# A nanobody at the helical face of a bacterial ABM domain protein

A tryptophan, with its broad indole ring, was the most distinctive residue of the site studied here. It lay on a helix of the target, a bacterial ABM domain-containing protein, and the binder was a 120-residue nanobody. All structures and binding outcomes described here are computational predictions, and none came from an assay.

Target sequence: MEWIEIIRLRTQPDVEPLVVKWLKDLVHNIGGTPGLNEARIYTHSAVPGDVSLHILWNTVQDIHAESEIGLMAAETLKKYGILDHTVWLRKGNNGNDPRGQVTR

Starting binder sequence: QVQLQESGGGLVQPGGSLRLSCAASGSTSGIFAMGWYRQAPGKQREQVATIYRGDIITYADSVKGRFTISRDNAKNTVYLQMNSLKPEDTAVYYCNAFILRRGRPAEESWGQGTQVTVSS

Here is the predicted structure of the unmutated complex.
């Protein structure tokens, strides 16, 4: 089952480089984690200080909650600004059937 | 696989200071974060201070400005300098490590704890 975990932080522009450095270290250390397909860091194209981490998961079990890694990251980063932590499920076949594939 | 040993607890008067130490041994290369939690009788364990890889440090609001966490990478040891101690700081203080290894689930390791008592 594919799902995406998104952590968004609005912080001050002078804090952003520290947060980005921390996120790069995290992404390096979580590489190869079972079920983790990708982890990518984004900054907002127009708003300085807006940073996001996108973790793309593919897991066998139906996991509809924040990951242990995501919870640790959110707990760490929330002290630096306004944080939003969300989990999103991929819809199979673009919305016709949420379980459009049989099994993995 | 990672073992943690705390030291430095004790009895101190209000306004006093203590320095806690936590030495990590074993397979320490995977440690992503180390820090301190505390538990007072009848209360839940709470985060006090954590130092993460990449030099990010977090503190509980109740200790900010009074406690300082630091790290000696050569000794795999973290320290908690506790200044301006209050009776509310009385607790068992536990060292914690958060371990990330490539291709494995996240792990935690805990020390056995050291008692800090602040009494007038």
């Amino acid at each position: 089952m594919e799902w995406i975990e998104i952590i968004r932080l609005r912080t001050q522009p002078d804090v952003e480089p520290l947060v980005v450095k921390w996120l790069k270290d995290l992404v390096h250390n979580i590489g190869g984690t079972p079920g983790l397909n990708e982890a990518r860091i984004y900054t907002h194209s127009a708003v300085p200080g807006d940073v996001s981490l996108h973790i793309l998961w593919n897991t066998v079990q139906d996991i509809h909650a924040e990951s242990e890694i995501g919870l640790m990251a959110a707990e760490t980063l929330k002290k630096y600004g306004i944080l939003d932590h969300t989990v999103w499920l991929r819809k199979g076949n673009n919305g016709n059937d949420p379980r459009g594939q049989v099994t993995r | 696989q990672v073992q943690l040993q705390e030291s430095g607890g004790g009895l101190v008067q209000p306004g006093g200071s203590l320095r806690l130490s936590c030495a990590a041994s074993g397979s320490t290369s995977g440690i992503f974060a180390m820090g301190w939690y505390r538990q007072a009788p009848g209360k839940q364990r709470e985060q006090v201070a954590t130092i993460y890889r990449g030099d990010i440090i977090t503190y509980a609001d109740s200790v900010k400005g009074r406690f300082t966490i630091s790290r000696d990478n050569a000794k795999n040891t973290v320290y908690l300098q506790m200044n301006s101690l209050k009776p509310e700081d009385t607790a068992v203080y536990y060292c914690n490590a958060f371990i990330l290894r490539r291709g494995r689930p996240a792990e935690e390791s805990w020390g056995q704890g050291t008692q800090v008592t602040v009494s007038s």

Residues are numbered sequentially along each chain, without an antibody numbering scheme. The tryptophan, target Trp22, belonged to a helical stretch running from Leu18 to Ile30 and leading into a loop from Gly31 to Pro34. A second helical stretch, from Glu68 to Tyr80, completed the site.

The binder approached with its three variable loops, CDR1, CDR2 and CDR3. Each variant was made from the best design so far, called the reference, and compared with it. The starting binder was the first reference.

## CDR1 and CDR3 around the target's Asn29

The first variant combined Phe32Gln with Gly103Tyr and was predicted to bind about as strongly as the reference. Binder Phe32, in CDR1, had rested against target Trp22, Asp25, Leu26, Asn29 and Met72, whereas the glutamine only grazed target Leu18. In CDR3, Gly103 had brushed the target loop from Gly31 to Pro34, and the tyrosine found no lasting contact. The binder sat in a different pose, so the tie did not show that these residues would suit the original one. The reference was kept.

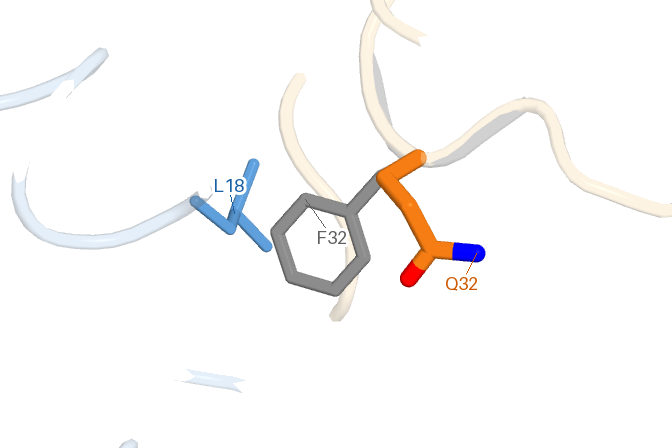
Phe32Gln near target Leu18, with the old binder laid onto the new pose, the old side chain in gray, the new in orange and the target in blue. Each close-up shows one of several predicted models, with close polar atoms joined by dashes; the description keeps to bonds found in a majority of the models.

Within CDR3, Leu100Met greatly decreased the predicted affinity. The leucine had packed against target Asn29 and Ile30, but with methionine the complex could not be modelled reliably. Both side chains are hydrophobic, so the loss may reflect shape, since methionine is unbranched and more flexible. Leu100 stayed.

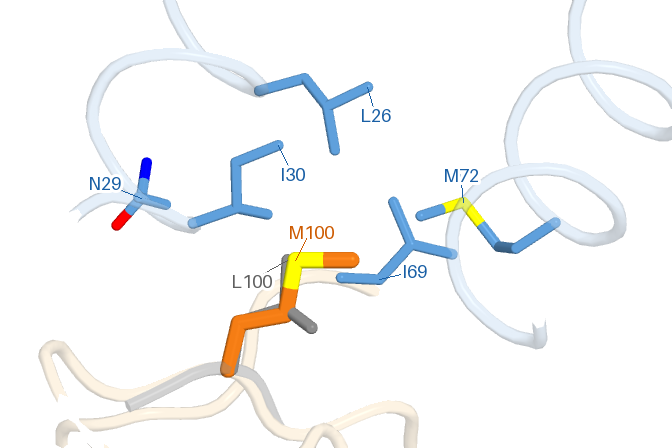
Leu100Met among target Leu26, Asn29, Ile30, Ile69 and Met72.

## CDR2 and Leu100 along the target's helices

The consequence of pairing Arg53Ser with Ile56Tyr was a large loss in predicted binding. In CDR2, Arg53 had made a backbone hydrogen bond with target Trp22 and a hydrogen bond to target Asn29, while Ile56 lay against target Leu18, Trp22 and Tyr80. No dependable pose emerged for the variant. Serine may have been too short or tyrosine too bulky, but the effects could not be separated, and neither was kept.

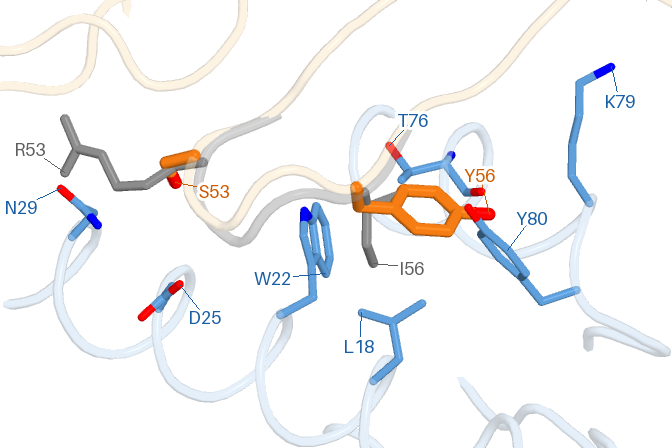
Arg53Ser and Ile56Tyr laid onto the reference pose, near target Leu18, Trp22, Asp25, Asn29 and Tyr80.

The binder carrying Tyr52Arg was predicted to fall far short of the reference. Tyr52, also in CDR2, had packed on target Met72 and Thr76 and hydrogen-bonded to the threonine. Arginine left the placement of the binder uncertain, perhaps because a long, charged chain was a poor replacement for a ring on this largely nonpolar patch. It was discarded.

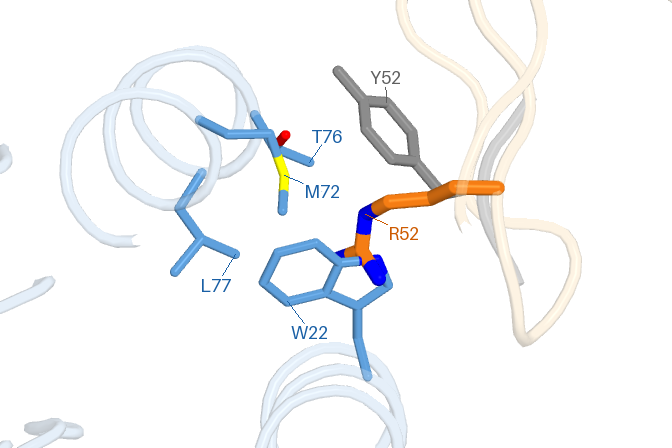
Tyr52Arg laid onto the reference pose, near target Trp22, Met72, Thr76 and Leu77.

With Ile57Met and Thr58Ile together, predicted affinity was much lower. These CDR2 residues faced the end of the second stretch, where Ile57 just reached target Tyr80 and Thr58 packed against target Thr76 and Lys79. The variant had no trustworthy pose. Losing the threonine hydroxyl beside polar residues might have mattered, although the methionine could also have been responsible. Both were dropped.

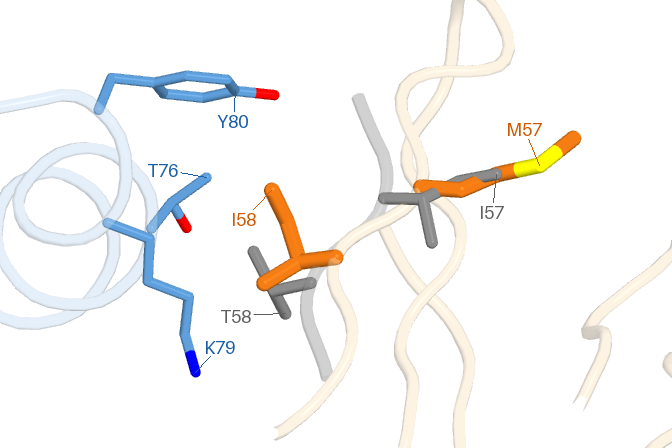
Ile57Met and Thr58Ile beside target Thr76, Lys79 and Tyr80.

When Leu100Phe was introduced into CDR3, predicted binding was severely weakened. The leucine's packing on target Asn29 and Ile30 gave way to an unresolved pose. With both a flexible chain and an aromatic ring faring poorly, this spot seemed to favor leucine's compact, branched shape, and the reference stood.

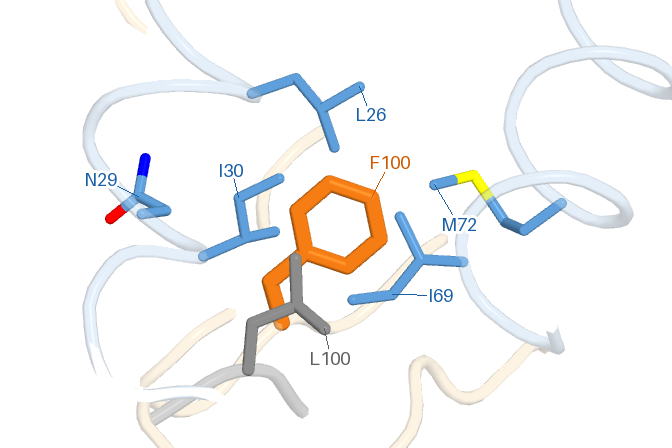
Leu100Phe among target Leu26, Asn29, Ile30, Ile69 and Met72.

Arg53Gln was evaluated alone, and this binder was predicted to bind far more weakly than the reference. Glutamine can form hydrogen bonds, yet no reliable model showed it reproducing the arginine's bonds with target Trp22 and Asn29. Its smaller side chain may have covered too little of the helix. Arg53 was retained.

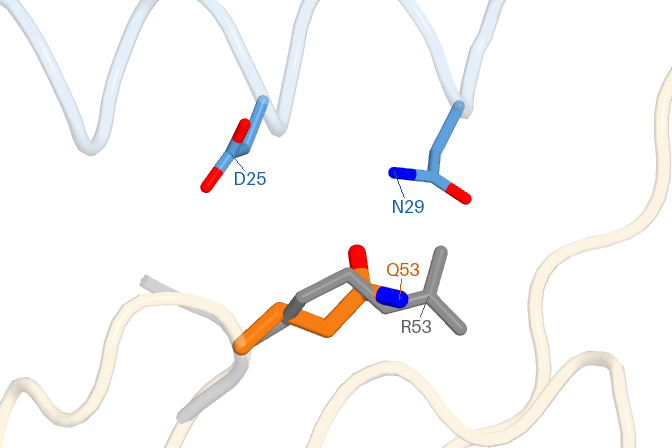
Arg53Gln laid onto the reference pose, beside target Asp25 and Asn29.

Together, Gly30Asn and Arg53Lys decreased the predicted affinity. Binder Gly30, in CDR1, had no persistent target contact, and the uncertain pose left open what became of the bonds from Arg53 to target Trp22 and Asn29. Lysine keeps the charge but lacks arginine's broad, flat end, while replacing a glycine can strain a loop. Either could explain the result, and neither was adopted.

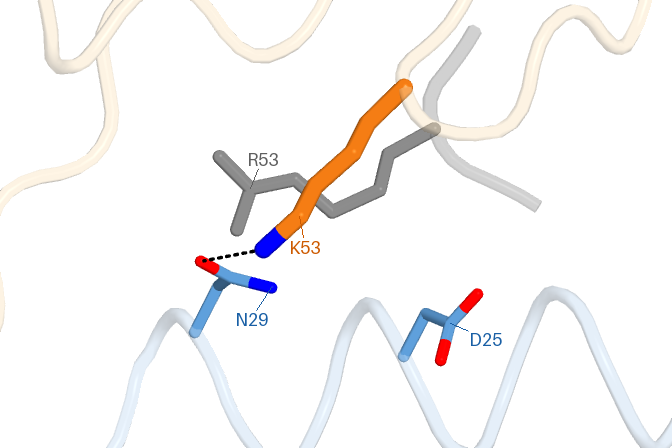
Arg53Lys beside target Asp25 and Asn29.

For Tyr52Gln, the predicted result was a large loss of binding. No credible pose replaced the one in which the tyrosine lay on target Met72 and Thr76. Glutamine could in principle have supplied the hydrogen bond to the threonine, which suggested that the ring mattered too. The reference was unchanged.

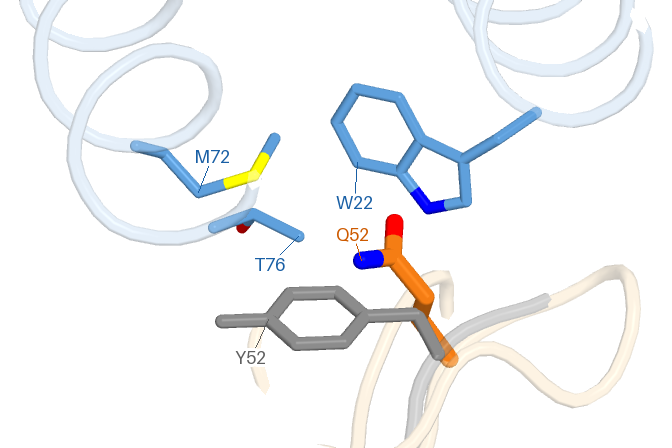
Tyr52Gln laid onto the reference pose, near target Trp22, Met72 and Thr76.

The binder carrying Tyr52His outperformed the reference in predicted binding. Histidine kept the packing and hydrogen bond at target Thr76 and leaned on target Trp22 in place of Met72, while binder Phe32 lost its contact with target Asn29. Unlike arginine or glutamine, histidine preserved a flat ring, and its smaller size may have fitted better than tyrosine. This variant became the reference.

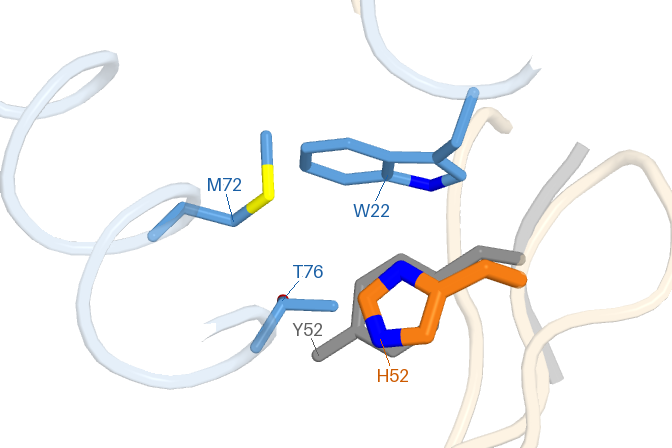
Tyr52His among target Trp22, Met72 and Thr76.

Predicted affinity was far lower with Ala33Ser and His52Tyr. Binder Ala33, in CDR1, had made no regular target contact, and His52 had engaged target Trp22 and Thr76. The variant could not be placed with confidence. Restoring tyrosine undid the previous gain, but the serine's share of the loss was unknown. The reference kept Ala33 and His52.

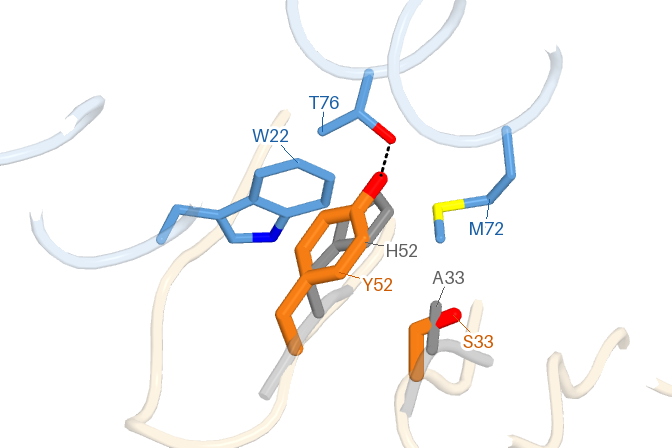
Ala33Ser and His52Tyr near target Trp22, Met72 and Thr76.

## The target's Glu68 and the middle of the site

When Glu108His was introduced into CDR3, predicted binding improved. The glutamate had no stable partner on the target, whereas histidine hydrogen-bonded to target Glu68. Replacing a negative charge with a hydrogen-bond donor plausibly suited this acidic neighbor. Elsewhere, binder Phe32 regained target Asn29, Ile56 picked up target Thr76, and Arg53 made its backbone bond with target Trp22 again, although His52 slipped off that tryptophan. His108 was carried forward.

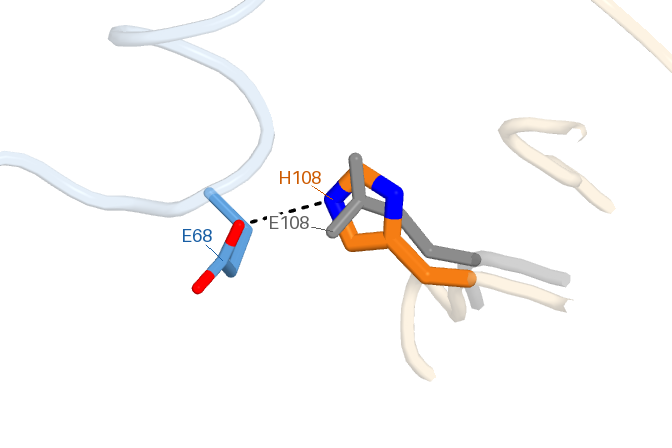
Glu108His beside target Glu68.

A variant combining Phe32Trp and Ala33Ser in CDR1 was predicted to bind far more strongly than the reference. The new tryptophan met the same target residues as phenylalanine had: Trp22, Asp25, Leu26, Asn29 and Met72. The serine lightly touched target Met72, where alanine had no steady contact. The larger indole may have filled the space between the helices more completely, but neither substitution was tested alone. Both entered the reference.

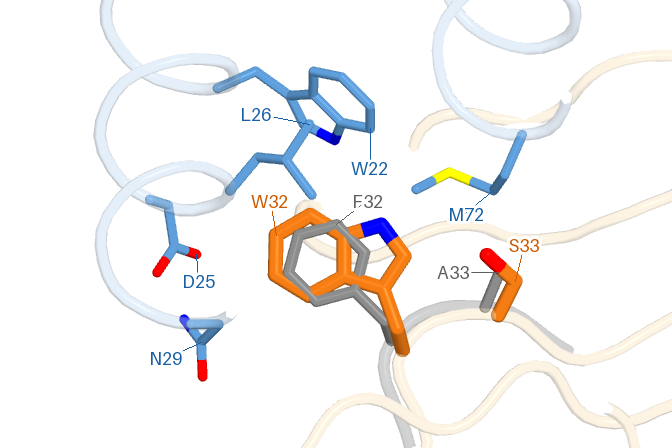
Phe32Trp and Ala33Ser with target Trp22, Asp25, Leu26, Asn29 and Met72.

## The rim and center of the interface

Within CDR2, Ile57Leu did not appreciably alter the predicted affinity. In the current reference, Ile57 made a backbone hydrogen bond with target Lys79, and leucine did the same. A main-chain contact can readily survive an exchange between similar side chains. The reference kept isoleucine.

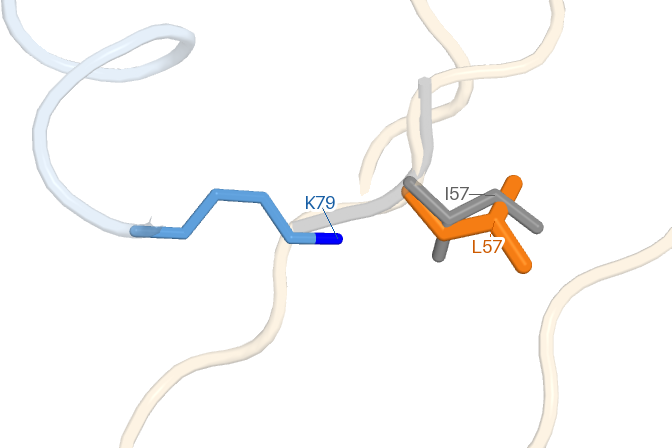
Ile57Leu beside target Lys79.

Combining Arg102Lys and His108Asp in CDR3 brought a large predicted loss. Arg102 had hydrogen-bonded to the backbone of target His28 and packed on His28 and Asn29, but lysine kept only the Asn29 contact. Aspartate replaced the histidine's bond to target Glu68 with a nearby like charge. Binder Gln47, His52 and Thr58 also lost hydrogen bonds to target Glu75. Repulsion would agree with the earlier benefit of replacing Glu108, though the lysine may have contributed. Neither was kept.

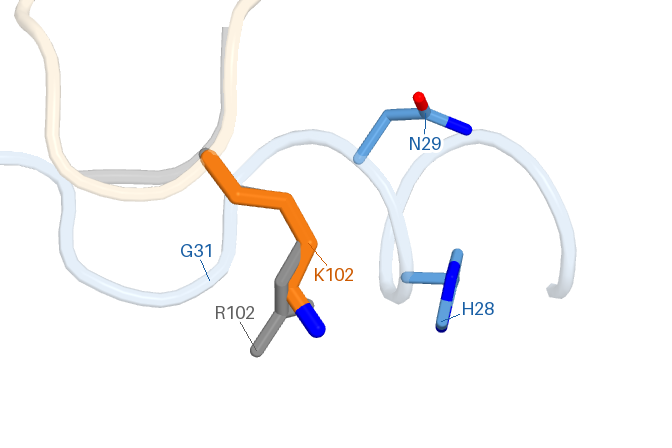
Arg102Lys near target His28, Asn29 and Gly31.

The binder carrying Arg53Phe and Thr58Arg roughly matched the reference in predicted binding. Arg53 by now formed a salt bridge with target Asp25; phenylalanine packed against that residue instead and preserved the backbone bond with target Trp22. Thr58 had hydrogen-bonded to target Glu75 and packed on Glu75 and Thr76. Its arginine replacement made a salt bridge with Glu75, bonded to its backbone and packed on Glu75 and target Lys79.

One salt bridge may have compensated for the other. Alternatively, a large, flat group at position 53 may have mattered more than charge, which would fit the losses in variants with serine, glutamine or lysine there. The reference stayed as it was.

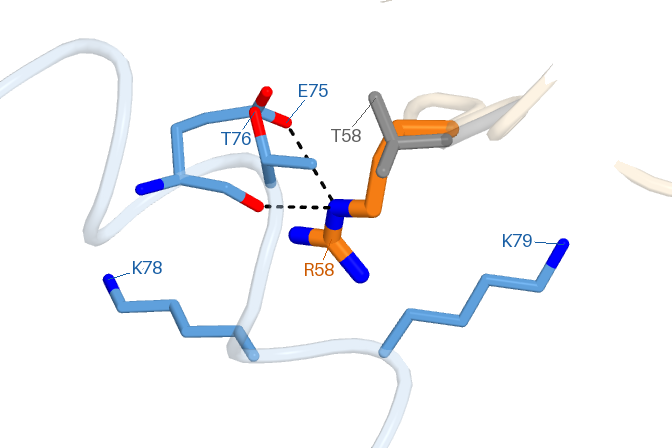
Thr58Arg near target Glu75, Thr76, Lys78 and Lys79.

With Trp32Tyr in CDR1, predicted affinity was much lower. Tyrosine still packed on target Trp22, Leu26, Asn29 and Met72. It traded packing on target Asp25 for a hydrogen bond and added another to the backbone of Leu26. These bonds apparently could not make up for the broad indole surface, a reminder that extra hydrogen bonds need not mean a better interface. Trp32 remained.

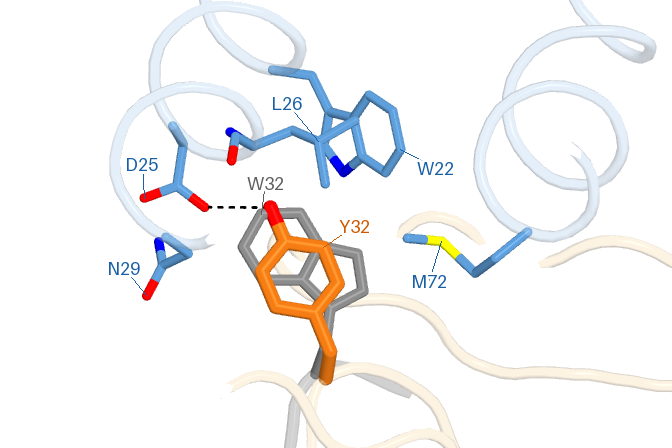
Trp32Tyr among target Trp22, Asp25, Leu26, Asn29 and Met72.

When Gly103Ile was introduced into CDR3, predicted binding was greatly weakened. The glycine had formed a backbone-to-backbone hydrogen bond with target Gly31, and the variant gave no reliable pose. A branched side chain may have obstructed this close approach or restricted the loop. Tyrosine had been tolerated here earlier, but only with a second substitution and in another pose. Glycine was kept.

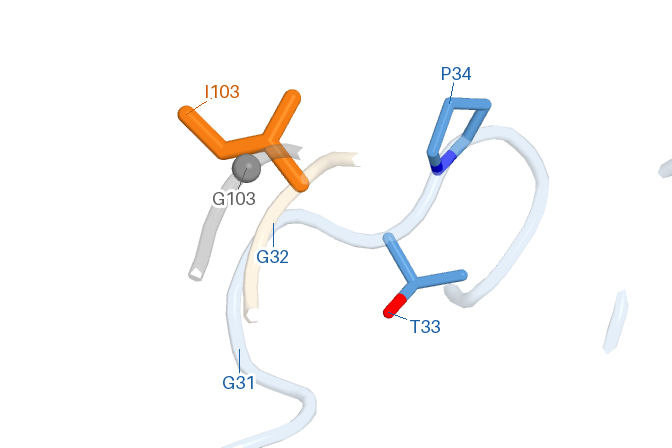
Gly103Ile laid onto the reference pose, beside target Gly31, Gly32, Thr33 and Pro34.

Arg101Val, also in CDR3, was predicted to bind far more weakly than the reference. The arginine had only skimmed target Asn29, and valine made no sustained contact. So small a change in contacts did not explain the loss, and an effect on loop shape was only a possibility. Valine was not adopted.

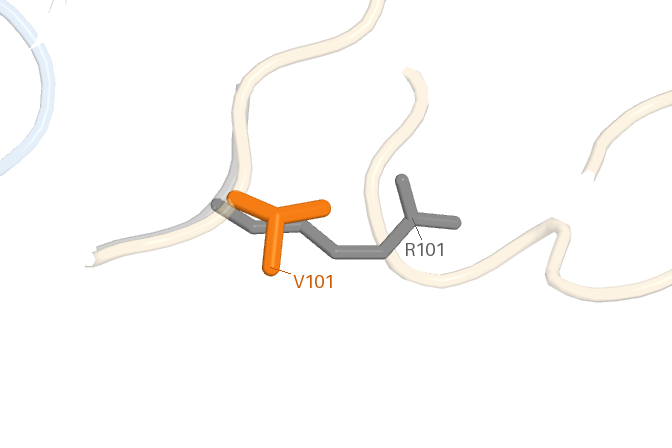
Arg101Val with the old binder laid onto the new pose and no target residue close enough to be drawn.

## The whole interface

The best design overall carried Phe32Trp, Ala33Ser, Tyr52His and Glu108His. It was predicted to bind far better than the starting binder, and its interface was modelled with confidence.

Final binder sequence: QVQLQESGGGLVQPGGSLRLSCAASGSTSGIWSMGWYRQAPGKQREQVATIHRGDIITYADSVKGRFTISRDNAKNTVYLQMNSLKPEDTAVYYCNAFILRRGRPAEHSWGQGTQVTVSS

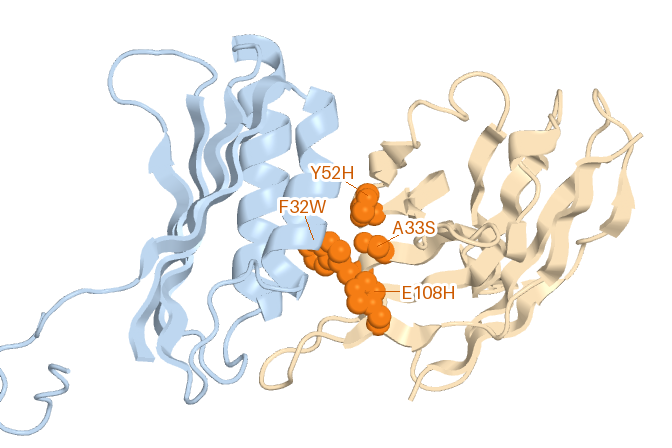
The final complex, with the target in pale blue, the binder in pale orange and the side chains that differ from the start as orange spheres.

At the center, the predictions favored a large aromatic residue, binder Trp32, against target Trp22, Leu26 and Met72, accompanied by Ser33. Next to it they favored a small polar ring, His52, which in the final model packed on target Met72 and Thr76 and bonded to Glu75 and Thr76. Hydrophobic support came from binder Leu100 on target Ile30, Ile56 on target Trp22 and Tyr80, and Phe98 on target Ile69 and Met72, although Phe98 was never varied.

Around this core, the models favored donors or positive charges facing the target's acids: binder Arg53 at Asp25, His108 at Glu68, and Gln47 and Thr58 at Glu75. In CDR3 they favored keeping Arg101, Arg102 beside target His28, and Gly103 against the target loop.

The predictions argued against tyrosine in place of Trp32, flexible polar chains at 52, glutamine at 53, methionine or phenylalanine at 100, valine at 101, isoleucine at 103 and an acidic side chain at 108, facing the target's Glu68.